# Editing a minibinder against NADPH-dependent 7-cyano-7-deazaguanine reductase

A tryptophan, the only one in the target chain, sits in a loop of the binding site on bacterial NADPH-dependent 7-cyano-7-deazaguanine reductase. Facing it is a helical minibinder of 80 residues. Every structure and binding effect described here is computed, not measured.

Target: MKNNFPVFNKVTPSVLETMPYEYAGKDINVRIETGEFTCLCPWTGLPDFAYVVINYTPAKSVVEFKSLKLYLQSYRMVGMVHESVVNNILSDLVKTVKPKEMCVNMEFGIRGGLTATVSAEYYGKK

Starting binder, the first lead: DPEVRADGEALADFAVARLERLDLDDARRYLRLMRSDIRTVRERGAASAVNEEFALLFFDEAIARLRERGKDRLAELLED

This is the structural model for those sequences.
């Protein structure tokens, strides 16, 4: 059963958009949550669902919410292990938003009676 | 939602093609995983209608495709 997961689509970080953050010197925390996330199990090809939490401190830019939704949706037909998903989301958002810091936390649904929460963090240089 | 439908149909094609390559015992194991995943989504992922719509489309289309190919025993396992 190994090695036969589907590769239907690729993640599309190019859809991500930002807007200027106009309050330089005022650090805020932006917390974004959604249960609307799906990717595919790389072994079975069956859907994996997750609850996503993103926390970040903007520097010059904030992420545009509709583009973030489209970006997260681009995982729906992509086979990817949970740890890779979390790291890939963090990497793509850091590259696009260029925040002072960011944390991506995801709670994946049960697989064989287990629930997993995976977190990855970025701290920019000060 | 047409994108969700298209994705559900594509995944159903993949799942049925996989089921047809498996012997009956392995096909039954794969089907049990499919049923378990759908039930889990309904219990723990109920907060997202899009995830539920995708799962239900995938499930329904897989059943339909199995029946089209004369695999009624496998389709019945998914319906239970």
């Amino acid at each position: 059963m190994k090695n036969n997961f589907p590769v239907f689509n690729k993640v599309t970080p190019s859809v991500l958009e930002t807007m200027p953050y106009e309050y330089a010197g005022k650090d805020i925390n932006v917390r974004i949550e959604t249960g609307e996330f799906t990717c595919l199990c790389p072994w079975t090809g069956l859907p994996d669902f997750a609850y996503v939490v993103i926390n970040y401190t903007p520097a010059k830019s904030v992420v545009e919410f509709k583009s973030l939704k489209l970006y997260l949706q681009s995982y729906r037909m992509v086979g990817m292990v949970h740890e890779s998903v979390v790291n890939n989301i963090l990497s793509d958002l850091v590259k696009t938003v260029k925040p002072k810091e960011m944390c991506v936390n995801m709670e994946f649904g049960i697989r064989g009676g287990l629930t997993a929460t995976v977190s990855a963090e970025y701290y920019g240089k000060k | 939602d047409p994108e969700v439908r298209a994705d559900g149909e594509a995944l159903a094609d993949f799942a049925v093609a996989r089921l047809e390559r498996l012997d009956l015992d392995d096909a039954r194991r794969y089907l049990r995983l499919m049923r378990s995943d759908i039930r889990t989504v309904r219990e723990r992922g109920a907060a997202s209608a899009v995830n539920e719509e995708f799962a239900l489309l995938f499930f329904d289309e897989a059943i339909a495709r199995l029946r089209e190919r004369g695999k009624d025993r496998l389709a019945e396992l998914l319906e239970d």

Edits always refer to binder residues.

## V4->W, L11->F, D37->W

What do three new aromatics in helices 1 and 2 do?

Prediction: The design ranks far worse, with no reliable pose. Binder L11 nestles among target F8, L40, P47 and M77, D37 pairs with target R111, and V4 grazes target R76. The rings may crowd these sites.

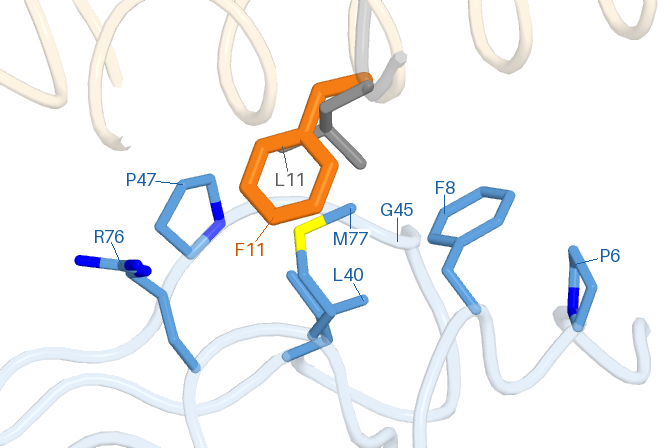
L11->F near target F8, L40 and P47, with the old side chain gray, the new one orange and target residues blue. Only one of the repeated predictions is pictured each time, with dashes for its possible hydrogen bonds; only those that persist from model to model count as bonds in the text.

## V4->I, D7->E

How about one extra carbon at two helix 1 positions?

Prediction: It is predicted to bind much worse and cannot be placed confidently. Glutamate keeps the charge behind D7's salt bridge to target R76, but its reach, or the bulkier isoleucine, may fit poorly.

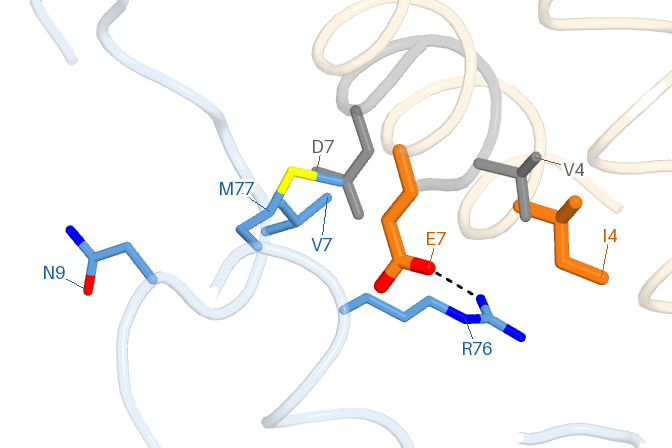
D7->E and V4->I near target R76 and M77.

## L11->I, R18->Q

What if helix 1 gains a beta branch and sheds a charge?

Prediction: It underperforms badly in silico, its pose uncertain. Binder R18 hydrogen-bonds to the backbone of target W43 and T44, which glutamine may not reach. Isoleucine also reshapes the side chain facing target L40.

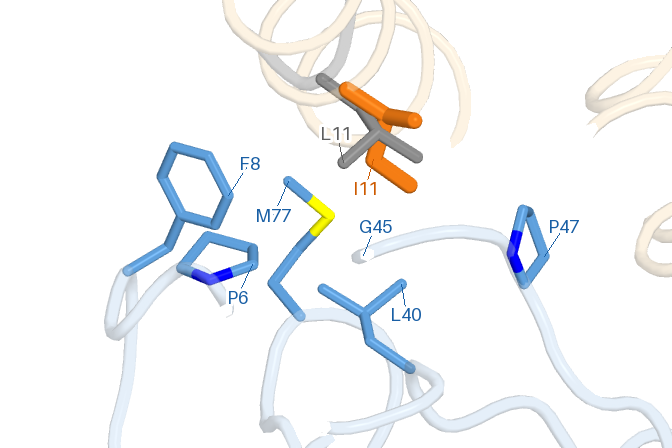
L11->I near target F8, L40 and P47.

## T40->I, S48->I, V50->Y

What comes of more bulk around the turn between helices 2 and 3?

Prediction: A much weaker binder is expected. Originally, T40 rests against target I110, and S48 and V50 against target E36. With no dependable new pose, the cause stays open.

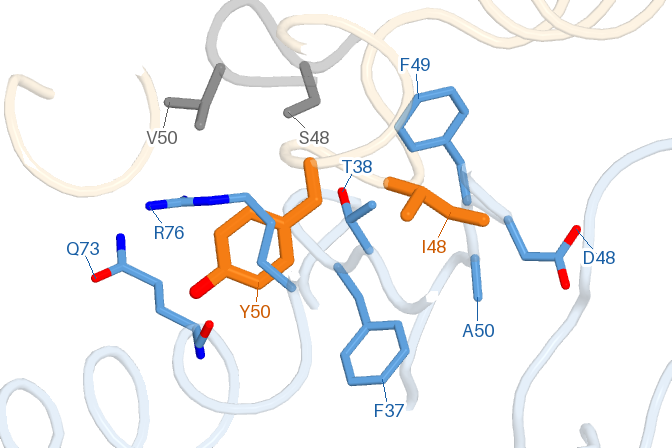
V50->Y and S48->I near target F37, F49 and Q73.

## R44->P, N51->M

How do proline in helix 2 and methionine in helix 3 fare?

Prediction: The pair ranks far worse, without a credible pose. Methionine cannot replace N51's hydrogen bonds to target T38 and the G35 backbone. Proline may distort the helix where R44 meets target I110.

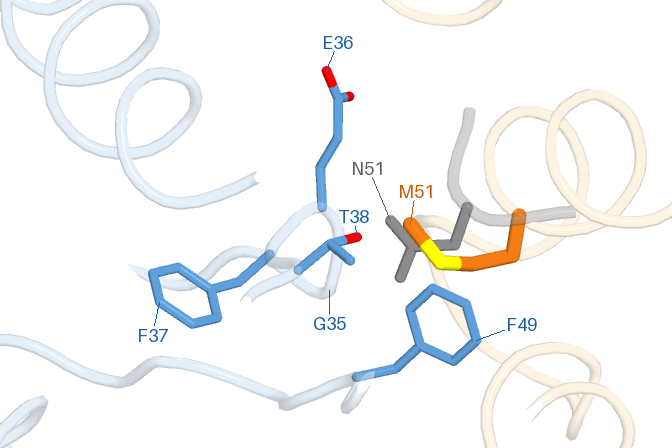
N51->M near target G35, T38 and F49.

## V4->I, D7->L, L11->I

What if helix 1 becomes more hydrophobic?

Prediction: The modelled interaction gets much weaker, and its geometry is unresolved. Leucine cannot form D7's salt bridge to target R76, though either isoleucine could also contribute.

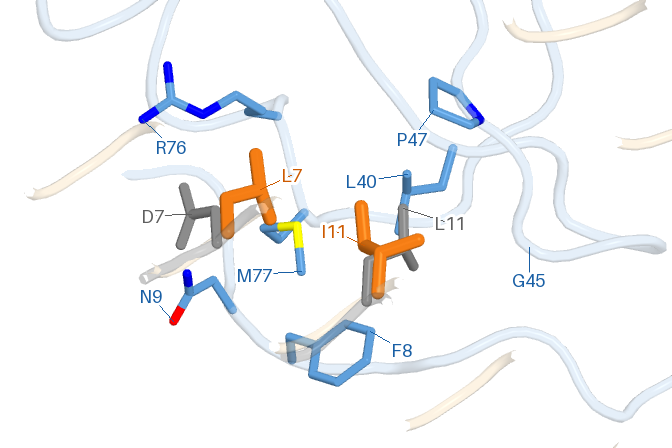
L11->I and D7->L near target L40, R76 and M77.

## D7->A, F58->I

What follows from smaller side chains in helices 1 and 3?

Prediction: This design ranks far worse, with no trustworthy placement. Alanine removes the charge facing target R76, and isoleucine probably covers target L46 and P47 less fully than the ring does.

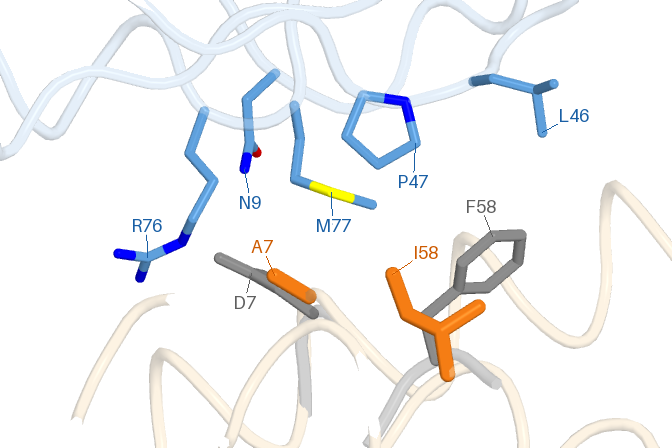
D7->A and F58->I near target L46, P47 and R76.

## V4->Y, D7->Q, Y30->L

Suppose helix 1 gains tyrosine and glutamine while helix 2 trades tyrosine for leucine?

Prediction: It is expected to be a far weaker binder, and no firm pose emerges. Leucine lacks the hydroxyl that lets Y30 bond to the backbone of target T44. Both other edits lie near target R76, and their effects cannot be separated.

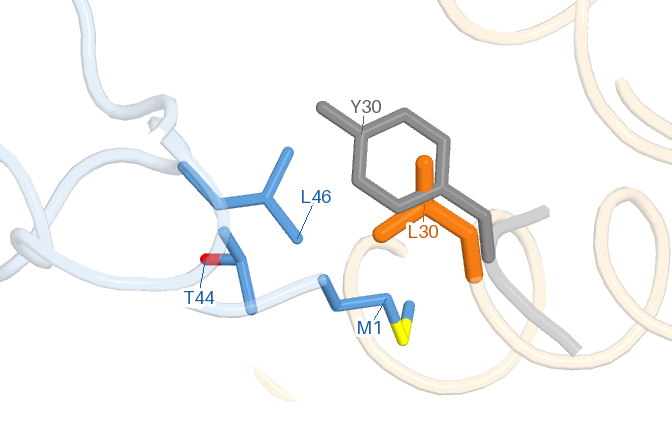
Y30->L near target T44 and L46.

## D37->N, V41->S, F54->Q

What do neutral polar groups do in helices 2 and 3?

Prediction: The design underperforms heavily in silico, leaving its pose in doubt. Binder F54 lies against target T38, P47, R76 and M77, and V41 against target F49. The edits likely sacrifice that packing, along with the salt bridge to target R111.

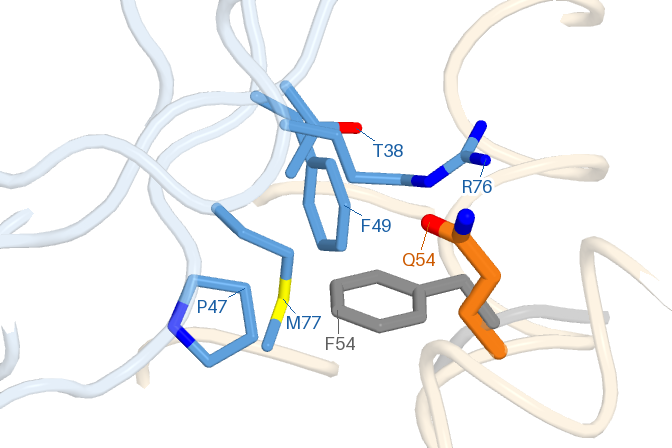
F54->Q near target T38, P47 and M77.

## L11->Q, N51->D

How about an amide in helix 1 and an acid in helix 3?

Prediction: Predicted binding is much worse, with no settled pose. Glutamine brings polarity to L11's hydrophobic patch, and aspartate's side chain cannot donate a hydrogen bond to the backbone of target G35.

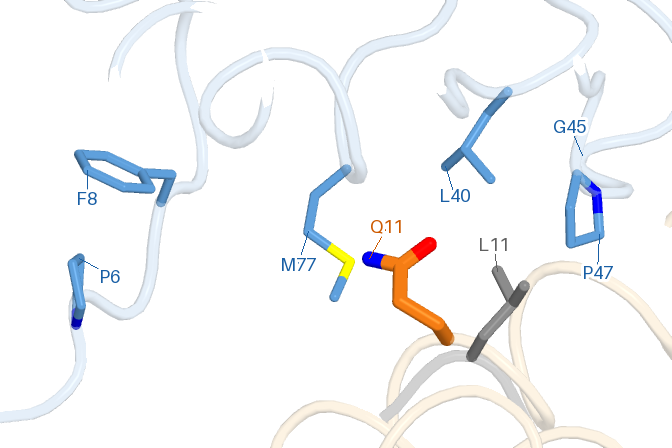
L11->Q near target F8, L40 and M77.

## D37->Q, A47->M

What happens with glutamine in helix 2 and methionine in the following loop?

Prediction: The modelled interaction gets much stronger, and this becomes the current lead. Binder Q37 exchanges the salt bridge with target R111 for a hydrogen bond to the backbone of target P47. Where alanine has no lasting contact, M47 lies against target G35, F49 and A50. Binder S48 also gains a bond to the G35 backbone. The flexible methionine plausibly covers unused surface, but neither edit is tested alone.

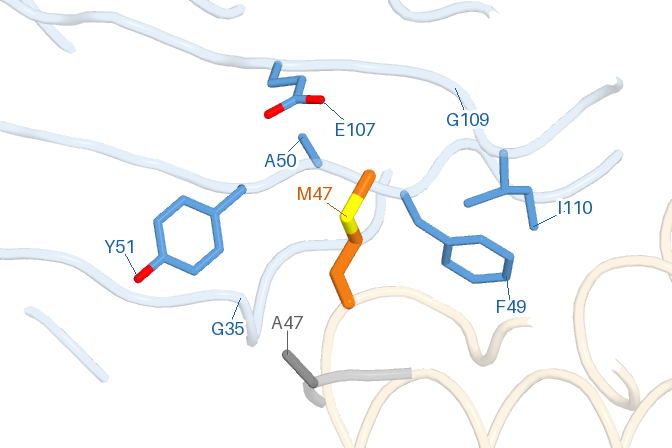
A47->M near target G35, F49 and A50.

## D7->E, Q37->D

What if the helix 1 acid lengthens and position 37 reverts?

Prediction: It ranks far worse than the current lead, with no reliable pose. Aspartate cannot donate Q37's hydrogen bond to target P47, and glutamate may disturb the pairing with target R76.

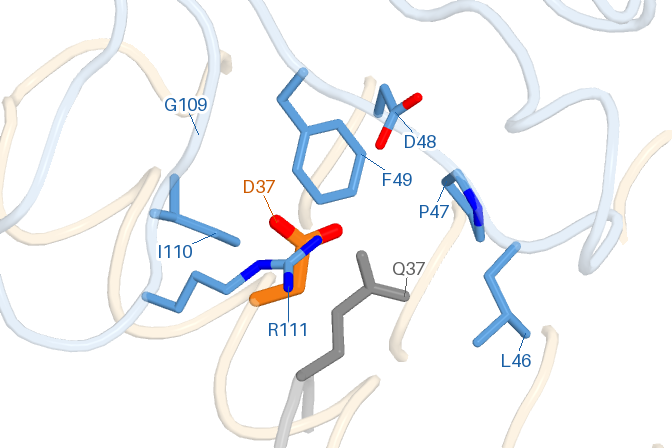
Q37->D near target P47 and R111.

## E3->D, V50->A

Does trimming side chains early in helices 1 and 3 matter?

Prediction: The design is predicted to bind worse. Position 3 loses its slight contact with target R76, and position 50 leaves target E36 to brush Q73 and R76. The binder shifts, gaining some packing but losing the hydrogen bonds from its R18 and Y30 to target T44, which may explain the decline.

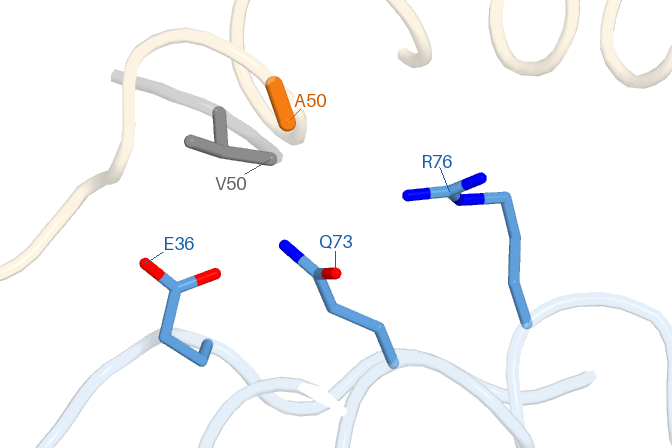
V50->A near target E36, Q73 and R76.

## D7->Q, F14->R, L74->Y

What do glutamine and arginine in helix 1 do alongside tyrosine in helix 4?

Prediction: Together they rank far worse. Binder Q7 hydrogen-bonds to target R76 in place of the salt bridge. R14 gives up the ring's packing against target F5, P6 and F8, merely skimming L40 and M77, and binder A10 loses target F8. Position 74 has no stable target contact before or after.

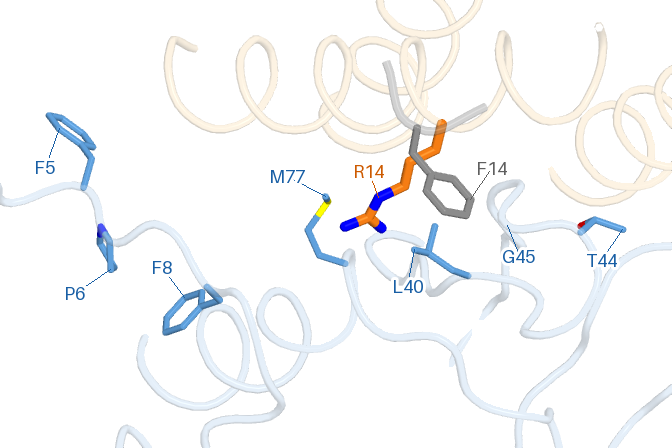
F14->R near target F5, P6 and F8.

## A10->I, M34->F

How do larger hydrophobic groups fare in helices 1 and 2?

Prediction: Expected binding is much weaker, and the pose is undetermined. Binder A10 already touches target F8, and M34 target L46, so there may be little spare room.

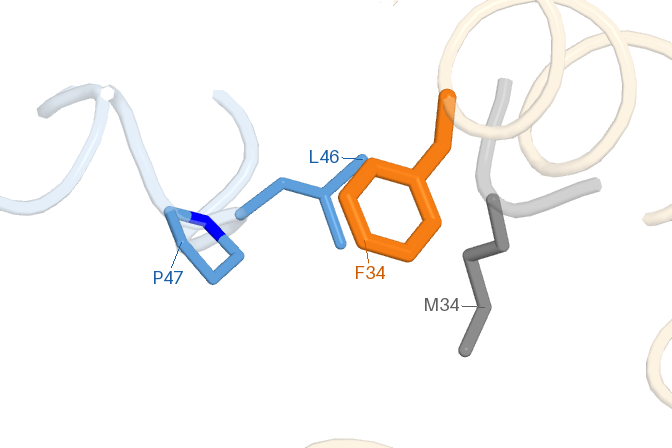
M34->F near target L46 and P47.

## L11->F, F14->Y, A46->E

What about more bulk in helix 1 and an acid in the loop?

Prediction: The design falls far behind in silico, without a convincing pose. Phenylalanine may crowd target L40 and P47, tyrosine adds a hydroxyl near target F5, P6 and F8, and glutamate puts charge where alanine meets target F49.

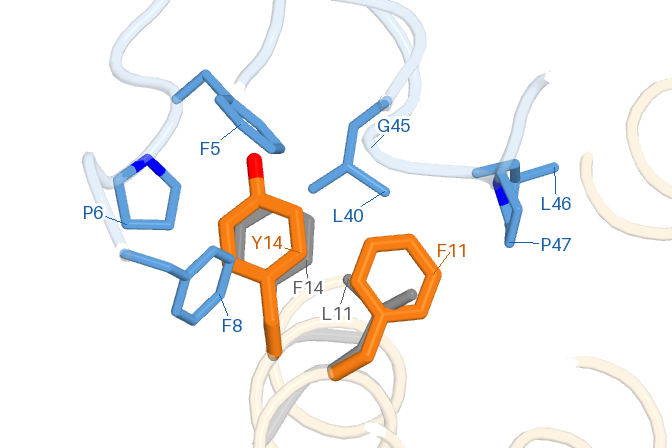
L11->F and F14->Y near target F5, F8 and L40.

## D7->Q, F14->R, I38->R

And if the helix 1 glutamine and arginine accompany an arginine in helix 2?

Prediction: This design is predicted to bind better and becomes the current lead. Binder Q7 replaces the salt bridge with hydrogen bonds to target R76 and the F8 backbone, and touches V7 and M77. Binder P2 gains target F5, while positions 10 and 14 again lose their packing. Position 38 has no lasting target contact either way, so contacts do not explain why the same pair fares so differently with I38->R than with L74->Y.

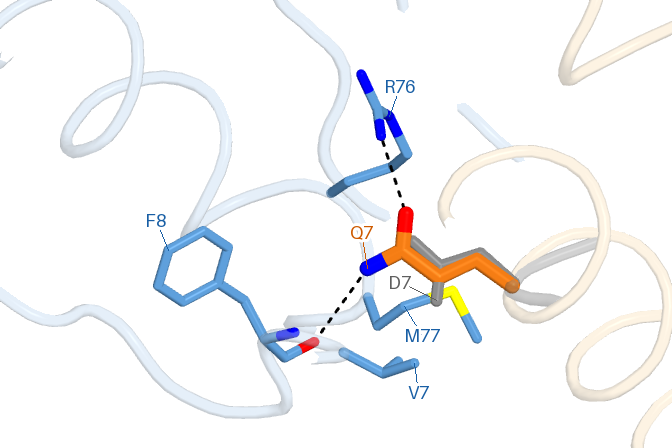
D7->Q near target V7, F8, R76 and M77.

## What does this target want?

The best design carries D7->Q, F14->R, D37->Q, I38->R and A47->M. It ranks far better than the start, with a confidently predicted interface.

Its sequence: DPEVRAQGEALADRAVARLERLDLDDARRYLRLMRSQRRTVRERGAMSAVNEEFALLFFDEAIARLRERGKDRLAELLED

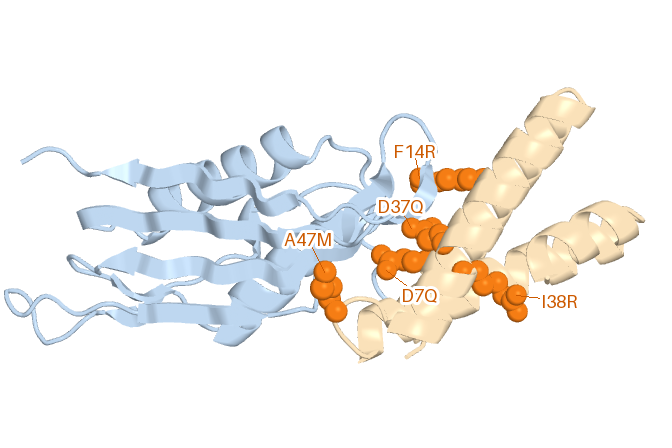
The final complex, with the target pale blue, the binder pale orange and side chains that differ from the start as orange spheres.

The predictions favor a hydrophobic center: binder L11, M34, F54 and F58 over target L40, L46, P47 and M77, with binder V41, A46, M47 and A55 around target F49. They also favor hydrogen bonds to the target's backbone, from amides at binder positions 7, 37 and 51, arginine at 18, and hydroxyls at 30 and 48.

They disfavor combinations that enlarge already packed side chains, make the center polar or remove those hydrogen-bond donors. Every design replacing binder L11 ranks far worse, although edits always come in groups, so each position's role remains an inference.